# A nanobody against the loop surface of an MmcQ/YjbR protein

The surface covered by the nanobody consisted mostly of loops, rich in aromatic side chains, on an MmcQ/YjbR family DNA-binding protein. Every structure and binding effect described here was predicted by computation, not measured.

Target sequence: MKRESLFRYAREHYNSEPEYLWRNLPDYAVLRHHNGDKWFGLVMNVSGTKLGLKTEDKVDILEVKVRPEHIGSLRQKDGILPAYHMNKEHWVSVILSGLLSADEIHELLADSHELTC

Starting nanobody: QLQLVESGGGLVQPGGSLRLSCEASGFTVSSNDMAWYRQAPGKQRELVAFISYDGLIAYADSVKGRFTISRDNAKNTVYLQMNSLRPEDTAIYYCAKAEGFDDDDDNAYWGKGTPVTVSS

The two are predicted to dock like this:
């Protein structure tokens, strides 16, 4: 799925607009609870080689918080990676253009939203 | 054992500059995410600058354009160049071995801090 579709979903379901907190990282967007300071998602644009992929093209990834007991099983799924620049015991990276469906990505985002309340 | 030793703080006039240093031992700065945080009295710690092991750099909006994080791998040291200092930059500045961007978790290790006072 494209990041714009993810942002539309987050707006509609969580009243969350993407925030661009870092001027030197204009494609890095934070999804924050509308009534709090905690993050439930972070979208990054990262070279595939930095993620261990076979492409140098930049890809969009979504960082989501997950239950630590689910890390092993989640990372076995195609399109889920160890968290890039987030705590790897609590987060995973989801390739937005990968094999996960929009519904699967929405479920992961919903879990992250609940875990960060 | 891991250690982080900050230095370079002090008293400076508004508009002035300081360069903070953070010397690490027990681990390599080039293989780790490193950060500068600051804490003013009675306030929560806030991220000031972040540098990842693979060269990603981020700044808080309040310091963007004025502060520069860098590292010298040969000296195992991280720097924070602070220009155009303002009274609101007054705080104790802490170096940290970070666990990524996650603002919900504490960093693994903190330095002892170096105080910075910006005052006429």
């Amino acid at each position: 799925m494209k990041r714009e579709s993810l942002f539309r979903y987050a707006r509609e379901h969580y009243n969350s607009e993407p925030e661009y907190l870092w001027r030197n990282l204009p494609d890095y967007a934070v999804l924050r609870h509308h009534n709090g300071d905690k993050w439930f998602g972070l979208v990054m644009n990262v070279s595939g080689t930095k993620l261990g992929l076979k492409t140098e093209d930049k890809v969009d990834i979504l960082e989501v918080k997950v239950r630590p007991e689910h890390i092993g099983s989640l990372r076995q799924k195609d399109g889920i990676l160890p968290a890039y620049h987030m705590n790897k015991e609590h987060w995973v990276s989801v390739i937005l253009s990968g094999l996960l469906s929009a519904d699967e990505i929405h479920e992961l985002l919903a879990d992250s939203h609940e875990l960060t309340c | 054992q891991l250690q982080l030793v900050e230095s370079g703080g002090g008293l400076v006039q508004p508009g002035g500059s300081l360069r903070l240093s953070c010397e690490a031992s027990g681990f390599t700065v080039s293989s780790n995410d490193m950060a500068w945080y600051r804490q003013a009295p009675g306030k929560q710690r806030e991220l000031v600058a972040f540098i990842s092991y693979d060269g990603l750099i981020a700044y808080a909006d309040s310091v963007k354009g004025r502060f520069t994080i860098s590292r010298d791998n040969a000296k195992n040291t991280v720097y924070l160049q602070m220009n155009s200092l303002r009274p609101e930059d007054t705080a104790i500045y802490y170096c940290a071995k970070a666990e990524g961007f996650d603002d919900d978790d504490d960093n693994a290790y903190w330095g002892k801090g170096t105080p910075v006072t910006v005052s006429s």

Numbering runs sequentially along each chain, not by an antibody scheme. At the start, the nanobody's CDR2 lay across target Trp22, Asn24, Leu25, Tyr28, Tyr84 and His85, while CDR3 met His85 and a hydrophobic patch around target Trp22, Trp39 and Leu42. Each candidate was made from the running best and compared with it.

## The surroundings of target His85

The first candidate combined Asp33Met in CDR1 with Tyr59Leu in CDR2. Asp33 had grazed target His85, and Tyr59 target Leu21, Trp22 and Asn24. With these edits introduced, the predicted verdict for binding was a large improvement, and both were carried forward. Met33 packed against His85, Leu59 remained peripheral, and framework Asp61 gained a hydrogen bond to the backbone of target Arg23, whose charge was no longer close to binder Lys64. Better packing and less repulsion may both have contributed.

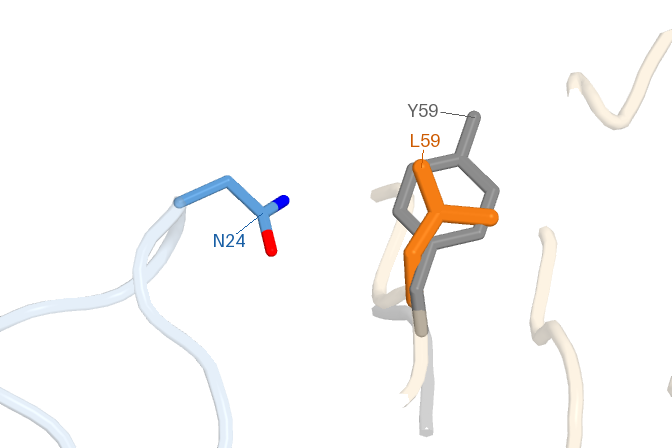
Tyr59Leu beside target Asn24, with the old side chain gray, the new one orange and the target blue. Throughout, dashed lines are the polar contacts of just the one model drawn; a bond that most other predictions lack is treated as absent in the text.

Met33Arg was next paired with Phe101Val in CDR3. Met33 had rested on target His85, while Phe101 had packed against target Trp22, Tyr28, Leu42, Met44 and His85, sharing a backbone hydrogen bond with the histidine. Affinity was estimated to be far lower than that of the running best. No reliable pose emerged; added charge or lost hydrophobic bulk could have been responsible.

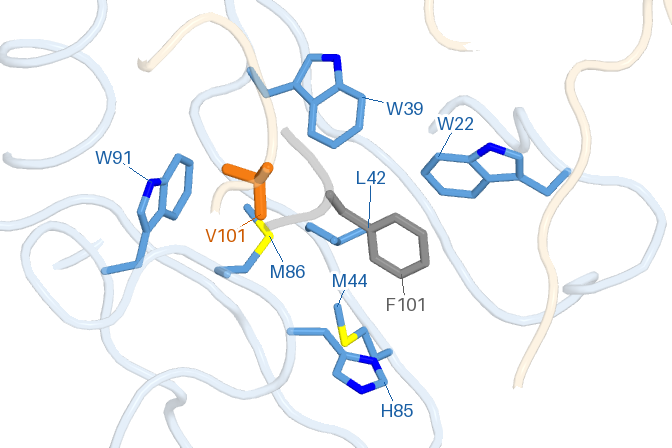
Phe101Val laid onto the earlier pose, among target Trp22, Trp39, Leu42 and His85.

Ser52Met and Asp102Gln replaced a serine hydrogen-bonded to target His85 and an aspartate lying against target Trp39, Met86 and Trp91. Relative to the running best, modelled binding deteriorated. Met52 touched His85 without the bond, and Gln102 kept only Trp39. Binder Met33 also left His85, and binder Glu99 lost its backbone bond to target Asn87, suggesting a wider loosening.

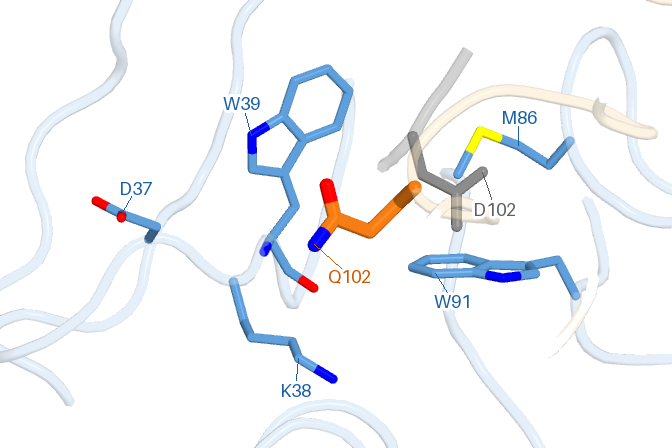
Asp102Gln near target Trp39, Met86 and Trp91.

Leu56Lys altered a CDR2 residue nestled against target Leu25, Tyr28 and His85, while Phe101Val removed the ring from the hydrophobic patch. The variant's predicted binding fell far short of the running best, and it could not be placed with confidence. Both edits plausibly weakened nonpolar packing.

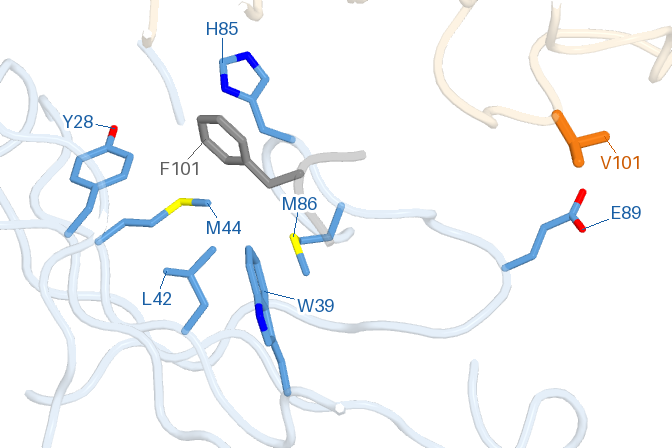
Phe101Val laid onto the earlier pose, with target Tyr28, Trp39, Leu42 and His85.

## CDR2 and the acidic stretch of CDR3

Leu59His came with Asp105Trp. Leu59 had brushed target Leu21, Trp22 and Asn24, and Asp105 had no lasting partner. The computed verdict for binding was severe impairment, with no dependable pose. Such sparse contacts did not explain the loss.

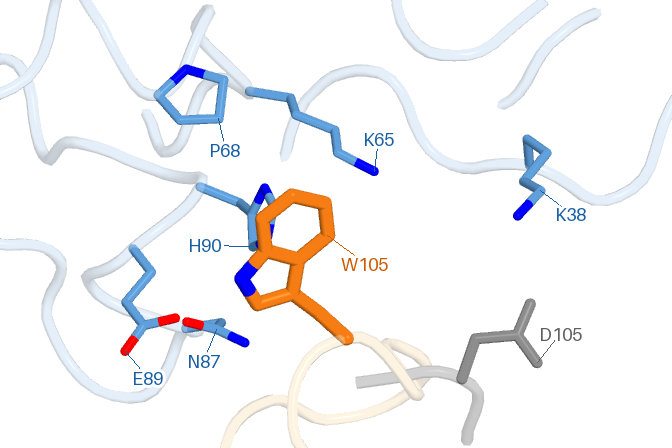
Asp105Trp laid onto the earlier pose, near target Lys38, Asn87, Glu89 and His90.

Leu56Pro and Asp106Glu changed the leucine on target Leu25, Tyr28 and His85, and an aspartate without steady contacts. Estimated affinity was far below that of the running best, and the complex was poorly defined. Proline may have cost packing and distorted CDR2, although its effect was not isolated.

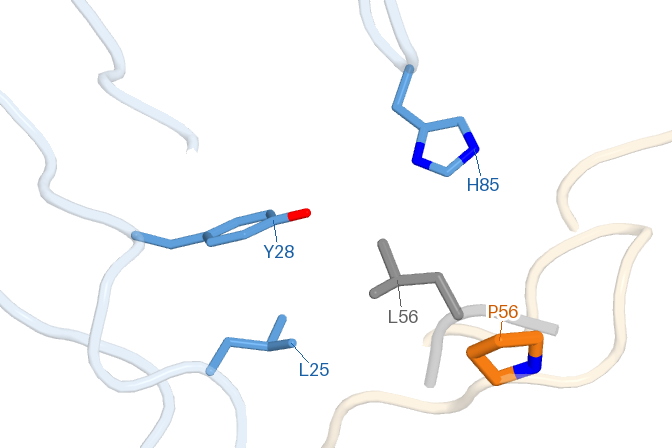
Leu56Pro laid onto the earlier pose, beside target Leu25, Tyr28 and His85.

Tyr53Asn removed a ring that had packed against and hydrogen-bonded to target His85, and Asp102Leu replaced the aspartate on target Trp39, Met86 and Trp91. Against the running best, predicted binding declined. Leu102 reached target Trp22, Val30, Trp39 and Leu42, with a backbone bond to Trp39, but Asn53 scarcely met His85. The added hydrophobic contact apparently failed to offset what was lost.

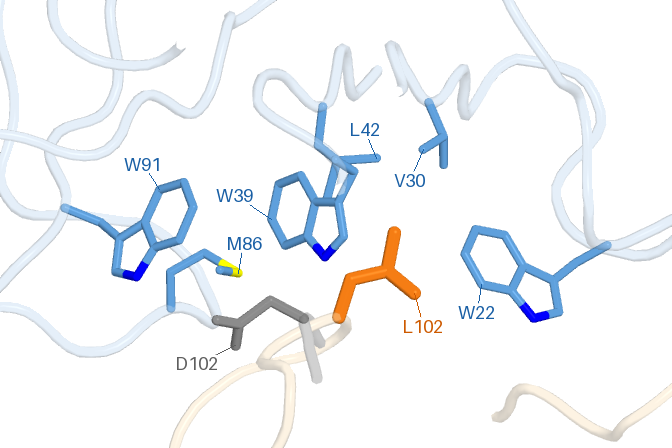
Asp102Leu among target Trp22, Val30, Trp39 and Leu42.

Asp54Ala and Leu56Phe both lay in CDR2, where Asp54 had hydrogen-bonded to target Tyr84 and His85, and Leu56 had covered target Leu25, Tyr28 and His85. In modelled binding, the variant greatly underperformed the running best, and no credible pose was found. Alanine cannot form side-chain hydrogen bonds, and phenylalanine may have crowded the site.

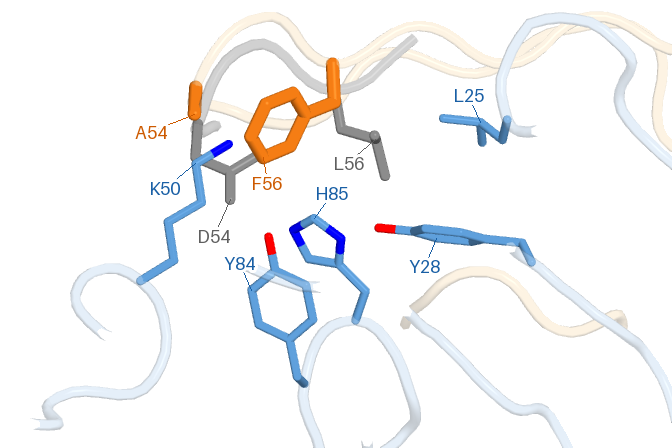
Leu56Phe and Asp54Ala laid onto the earlier pose, with target Leu25, Tyr28, Tyr84 and His85.

Met33Tyr replaced the methionine on target His85, while Leu59Tyr restored the original residue where leucine had skimmed target Leu21, Trp22 and Asn24. With this pair introduced, the predicted verdict was impaired binding. Tyr33 both packed against and hydrogen-bonded to His85, Tyr59 stayed marginal, and binder Asp103 took over target Trp39 from Asp102. These contacts offered no clear reason for the decline.

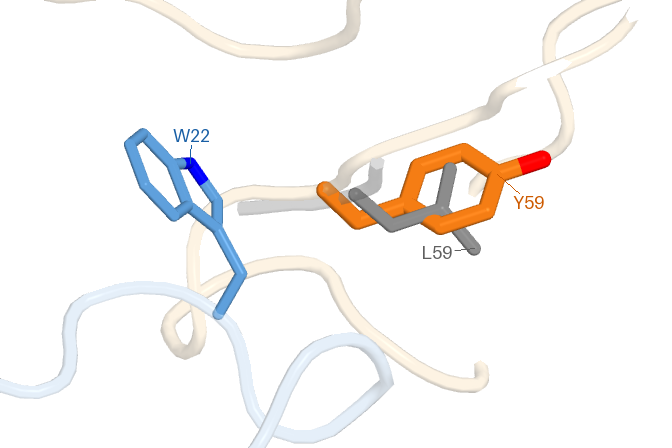
Leu59Tyr beside target Trp22.

Tyr53Phe and Asp102Pro affected the tyrosine bonded to target His85 and the aspartate against target Trp39, Met86 and Trp91. Affinity was estimated to be much lower than that of the running best, with placement uncertain. The missing hydroxyl or a constrained CDR3 backbone might have accounted for this.

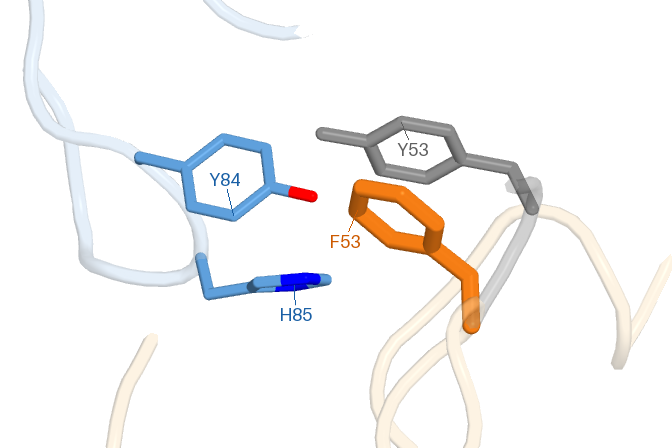
Tyr53Phe beside target Tyr84 and His85.

Ala58Asp accompanied Leu59Tyr. Ala58 had sat against target Trp22, and Leu59 had lightly touched the same loop. Relative to the running best, computed binding deteriorated sharply, leaving no trustworthy pose. Since Tyr59 had allowed a defined complex before, the likelier cause was a carboxylate pressed against the tryptophan ring.

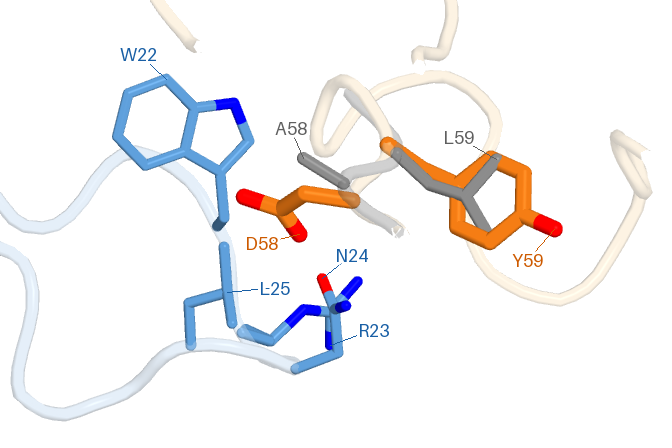
Ala58Asp and Leu59Tyr laid onto the earlier pose, along target Trp22, Arg23, Asn24 and Leu25.

## CDR3, CDR2 and the target loop from Tyr84 to His90

Asp103Ala and Asn107Asp changed two CDR3 residues that had lacked stable contact with the target. The variant's predicted binding outperformed the running best, and both edits were kept. Asp107 hydrogen-bonded to target Asn87, Ala103 remained free, and binder Asp54 gained contact with target Lys50, although Asp102 loosened from target Trp39. The new bond was a plausible contributor, but the edits were not tested apart.

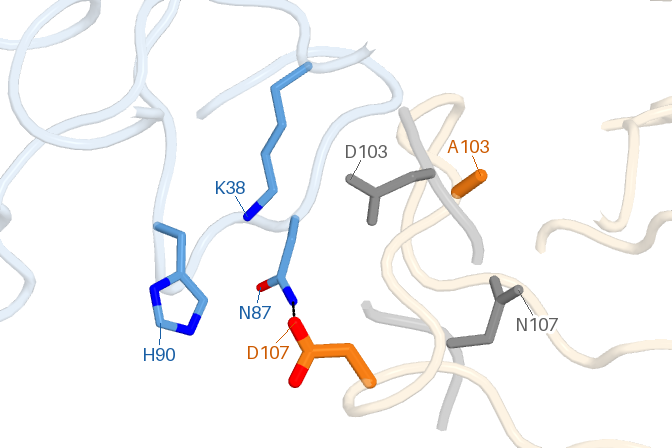
Asn107Asp and Asp103Ala with target Lys38, Asn87 and His90.

Asp102Gly was combined with Asp107Glu. By then Asp102 only grazed target Trp39, Met86 and Trp91, while Asp107 held target Asn87. The modelled verdict for binding was impairment. Glu107 bonded to both Asn87 and target His90, but Gly102 hardly reached Trp39, and binder Asp54 left target Lys50. Greater loop flexibility may have outweighed the extra bond.

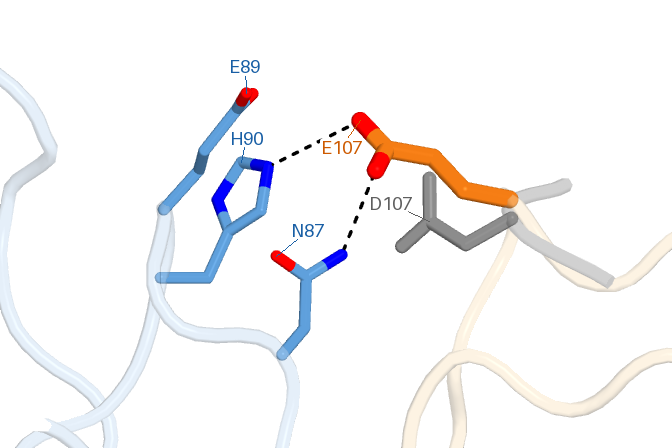
Asp107Glu near target Asn87, Glu89 and His90.

Ser52Glu and Asp102Asn replaced the serine bonded to target His85 and the aspartate loosely adjoining target Trp39, Met86 and Trp91. Estimated affinity was far lower than that of the running best, and no pose was convincing. Glutamate may have been too long for the serine's place, though a cost from Asn102 could not be excluded.

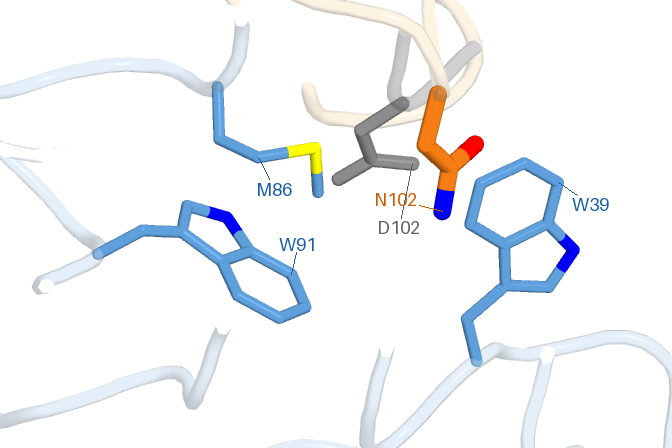
Asp102Asn with target Trp39, Met86 and Trp91.

Leu56His and Leu59Gln made two CDR2 leucines polar. Leu56 had rested on target Leu25 and His85, and Leu59 had by then formed a backbone bond to target Asn24. Compared with the running best, predicted binding worsened greatly, without a settled pose. This was consistent with a preference for leucine at position 56, though neither edit was isolated.

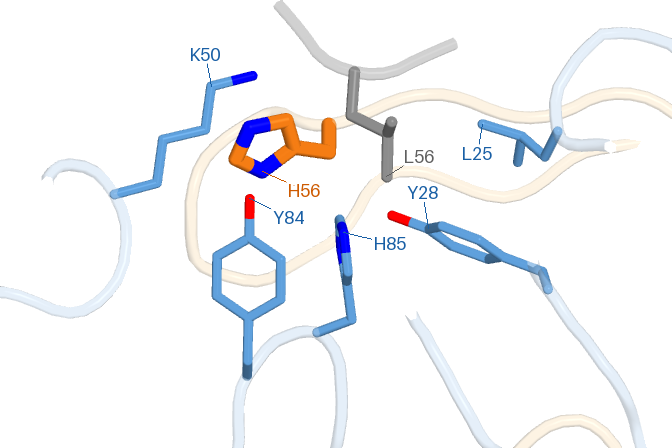
Leu56His among target Leu25, Tyr28 and His85.

Ile57His changed a residue with a backbone bond to target Asn24, and Asp102Tyr enlarged one in faint contact with target Trp39, Met86 and Trp91. The variant's computed binding underperformed the running best. His57 kept its bond, and Tyr102 packed against those neighbours and target Lys38, but binder Leu59 lost its bond to Asn24. A disturbed CDR2 edge or the lost negative charge may have mattered.

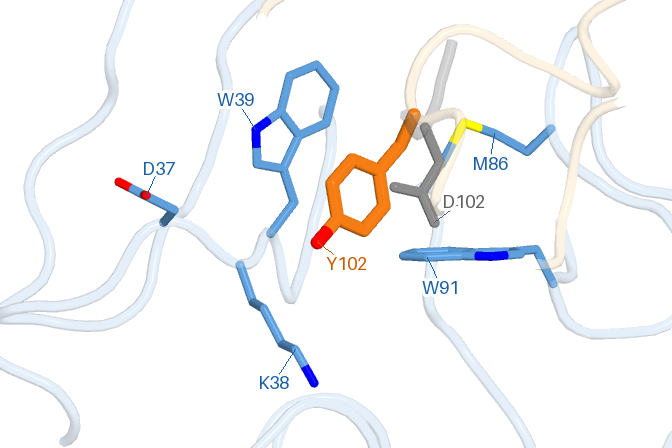
Asp102Tyr with target Lys38, Trp39, Met86 and Trp91.

Tyr53Gln and Asp107Trp replaced the ring on target His85 and the carboxylate bonded to target Asn87. With both introduced, the predicted verdict was a large impairment of binding. The arrangement of the complex was unresolved, perhaps because two holds on one target loop had been disturbed together.

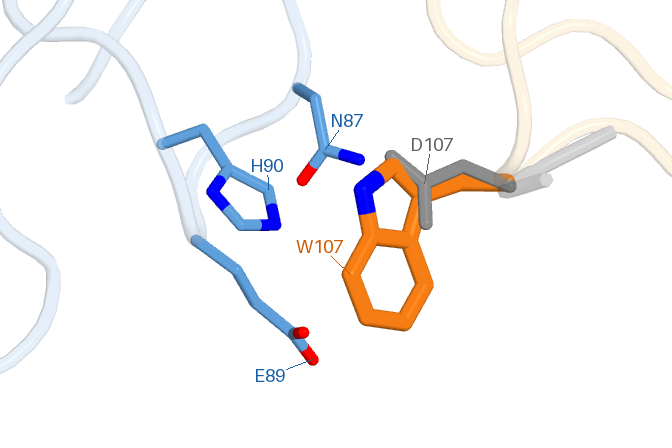
Asp107Trp laid onto the earlier pose, near target Asn87, Glu89 and His90.

Glu99Lys was paired with Phe101Ile. Glu99 had met target Asn87 through packing and a backbone bond; Phe101 had contacted target Trp22, Tyr28, Trp39, Leu42, Met44, His85 and Met86. Affinity was estimated to be higher than that of the running best, and both edits were retained. The backbone bonds to Asn87 and His85 survived, Ile101 packed only against Trp22, and binder Asp102 settled onto Trp39 and Met86. Lysine may have eased repulsion in the acidic CDR3, or isoleucine may have let the loop sit better.

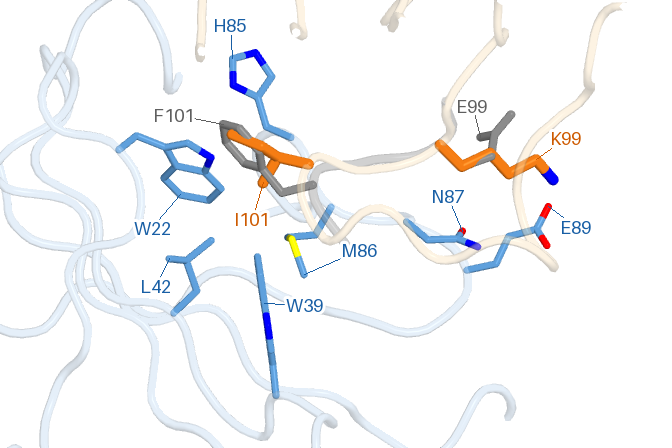
Phe101Ile and Glu99Lys with target Trp22, His85, Asn87 and Glu89.

Tyr53Phe and Ile101Val trimmed the tyrosine on target His85 and the isoleucine that lay on target Trp22 and bonded to the His85 backbone. Predicted binding trailed the running best by a wide margin, with no secure pose. Each edit had appeared only in unfavorable pairs, so either the hydroxyl or the methyl group might have mattered.

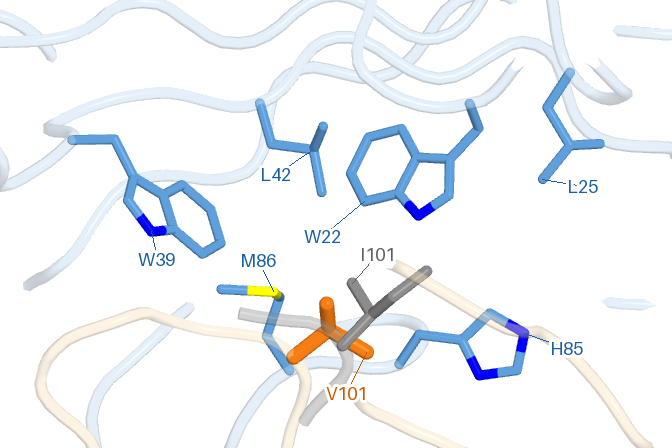
Ile101Val among target Trp22, Trp39, Leu42 and His85.

## The interface as a whole

The overall best design carried Asp33Met, Tyr59Leu, Glu99Lys, Phe101Ile, Asp103Ala and Asn107Asp. It was predicted to bind far better than the starting nanobody, with moderate confidence in its modelled interface.

Final nanobody: QLQLVESGGGLVQPGGSLRLSCEASGFTVSSNMMAWYRQAPGKQRELVAFISYDGLIALADSVKGRFTISRDNAKNTVYLQMNSLRPEDTAIYYCAKAKGIDADDDDAYWGKGTPVTVSS

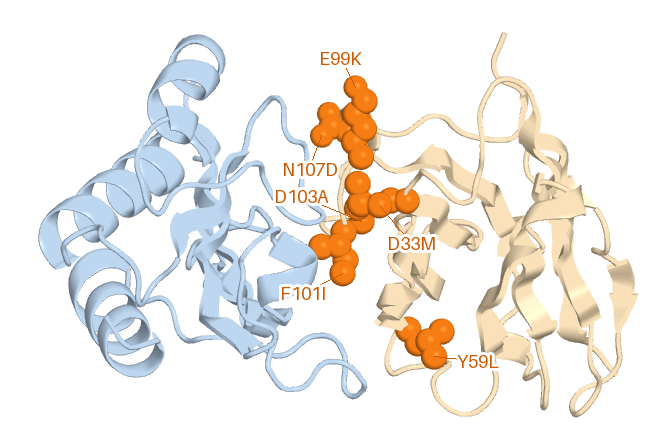
The final complex, with the target pale blue, the binder pale orange and side chains that differ from the start as orange spheres.

The predictions favored a binder that surrounded target His85, with methionine at binder position 33, a small hydrogen-bonding serine at 52, tyrosine at 53, aspartate at 54 and leucine at 56. Target Trp22 was met by nonpolar residues, alanine at 58 and isoleucine at 101, where phenylalanine was also accommodated. Backbone bonds tied positions 57 and 59 to target Asn24, 99 to target Asn87 and 101 to His85. At the edges, binder Asp61 formed a salt bridge with target Arg23, Asp107 bonded to Asn87, and Asp102 rested on target Trp39 and Met86.

The predictions disfavored every candidate that replaced binder Ser52, Tyr53, Asp54, Leu56 or Asp102, put valine at 101, or put aspartate at 58. Because edits came in pairs, these single-position preferences remained inferences. Extra contacts from a larger or more hydrophobic residue at 102 were not enough to improve predicted binding; the favored designs preserved the CDR2 residues around His85 while adjusting the side chains near them.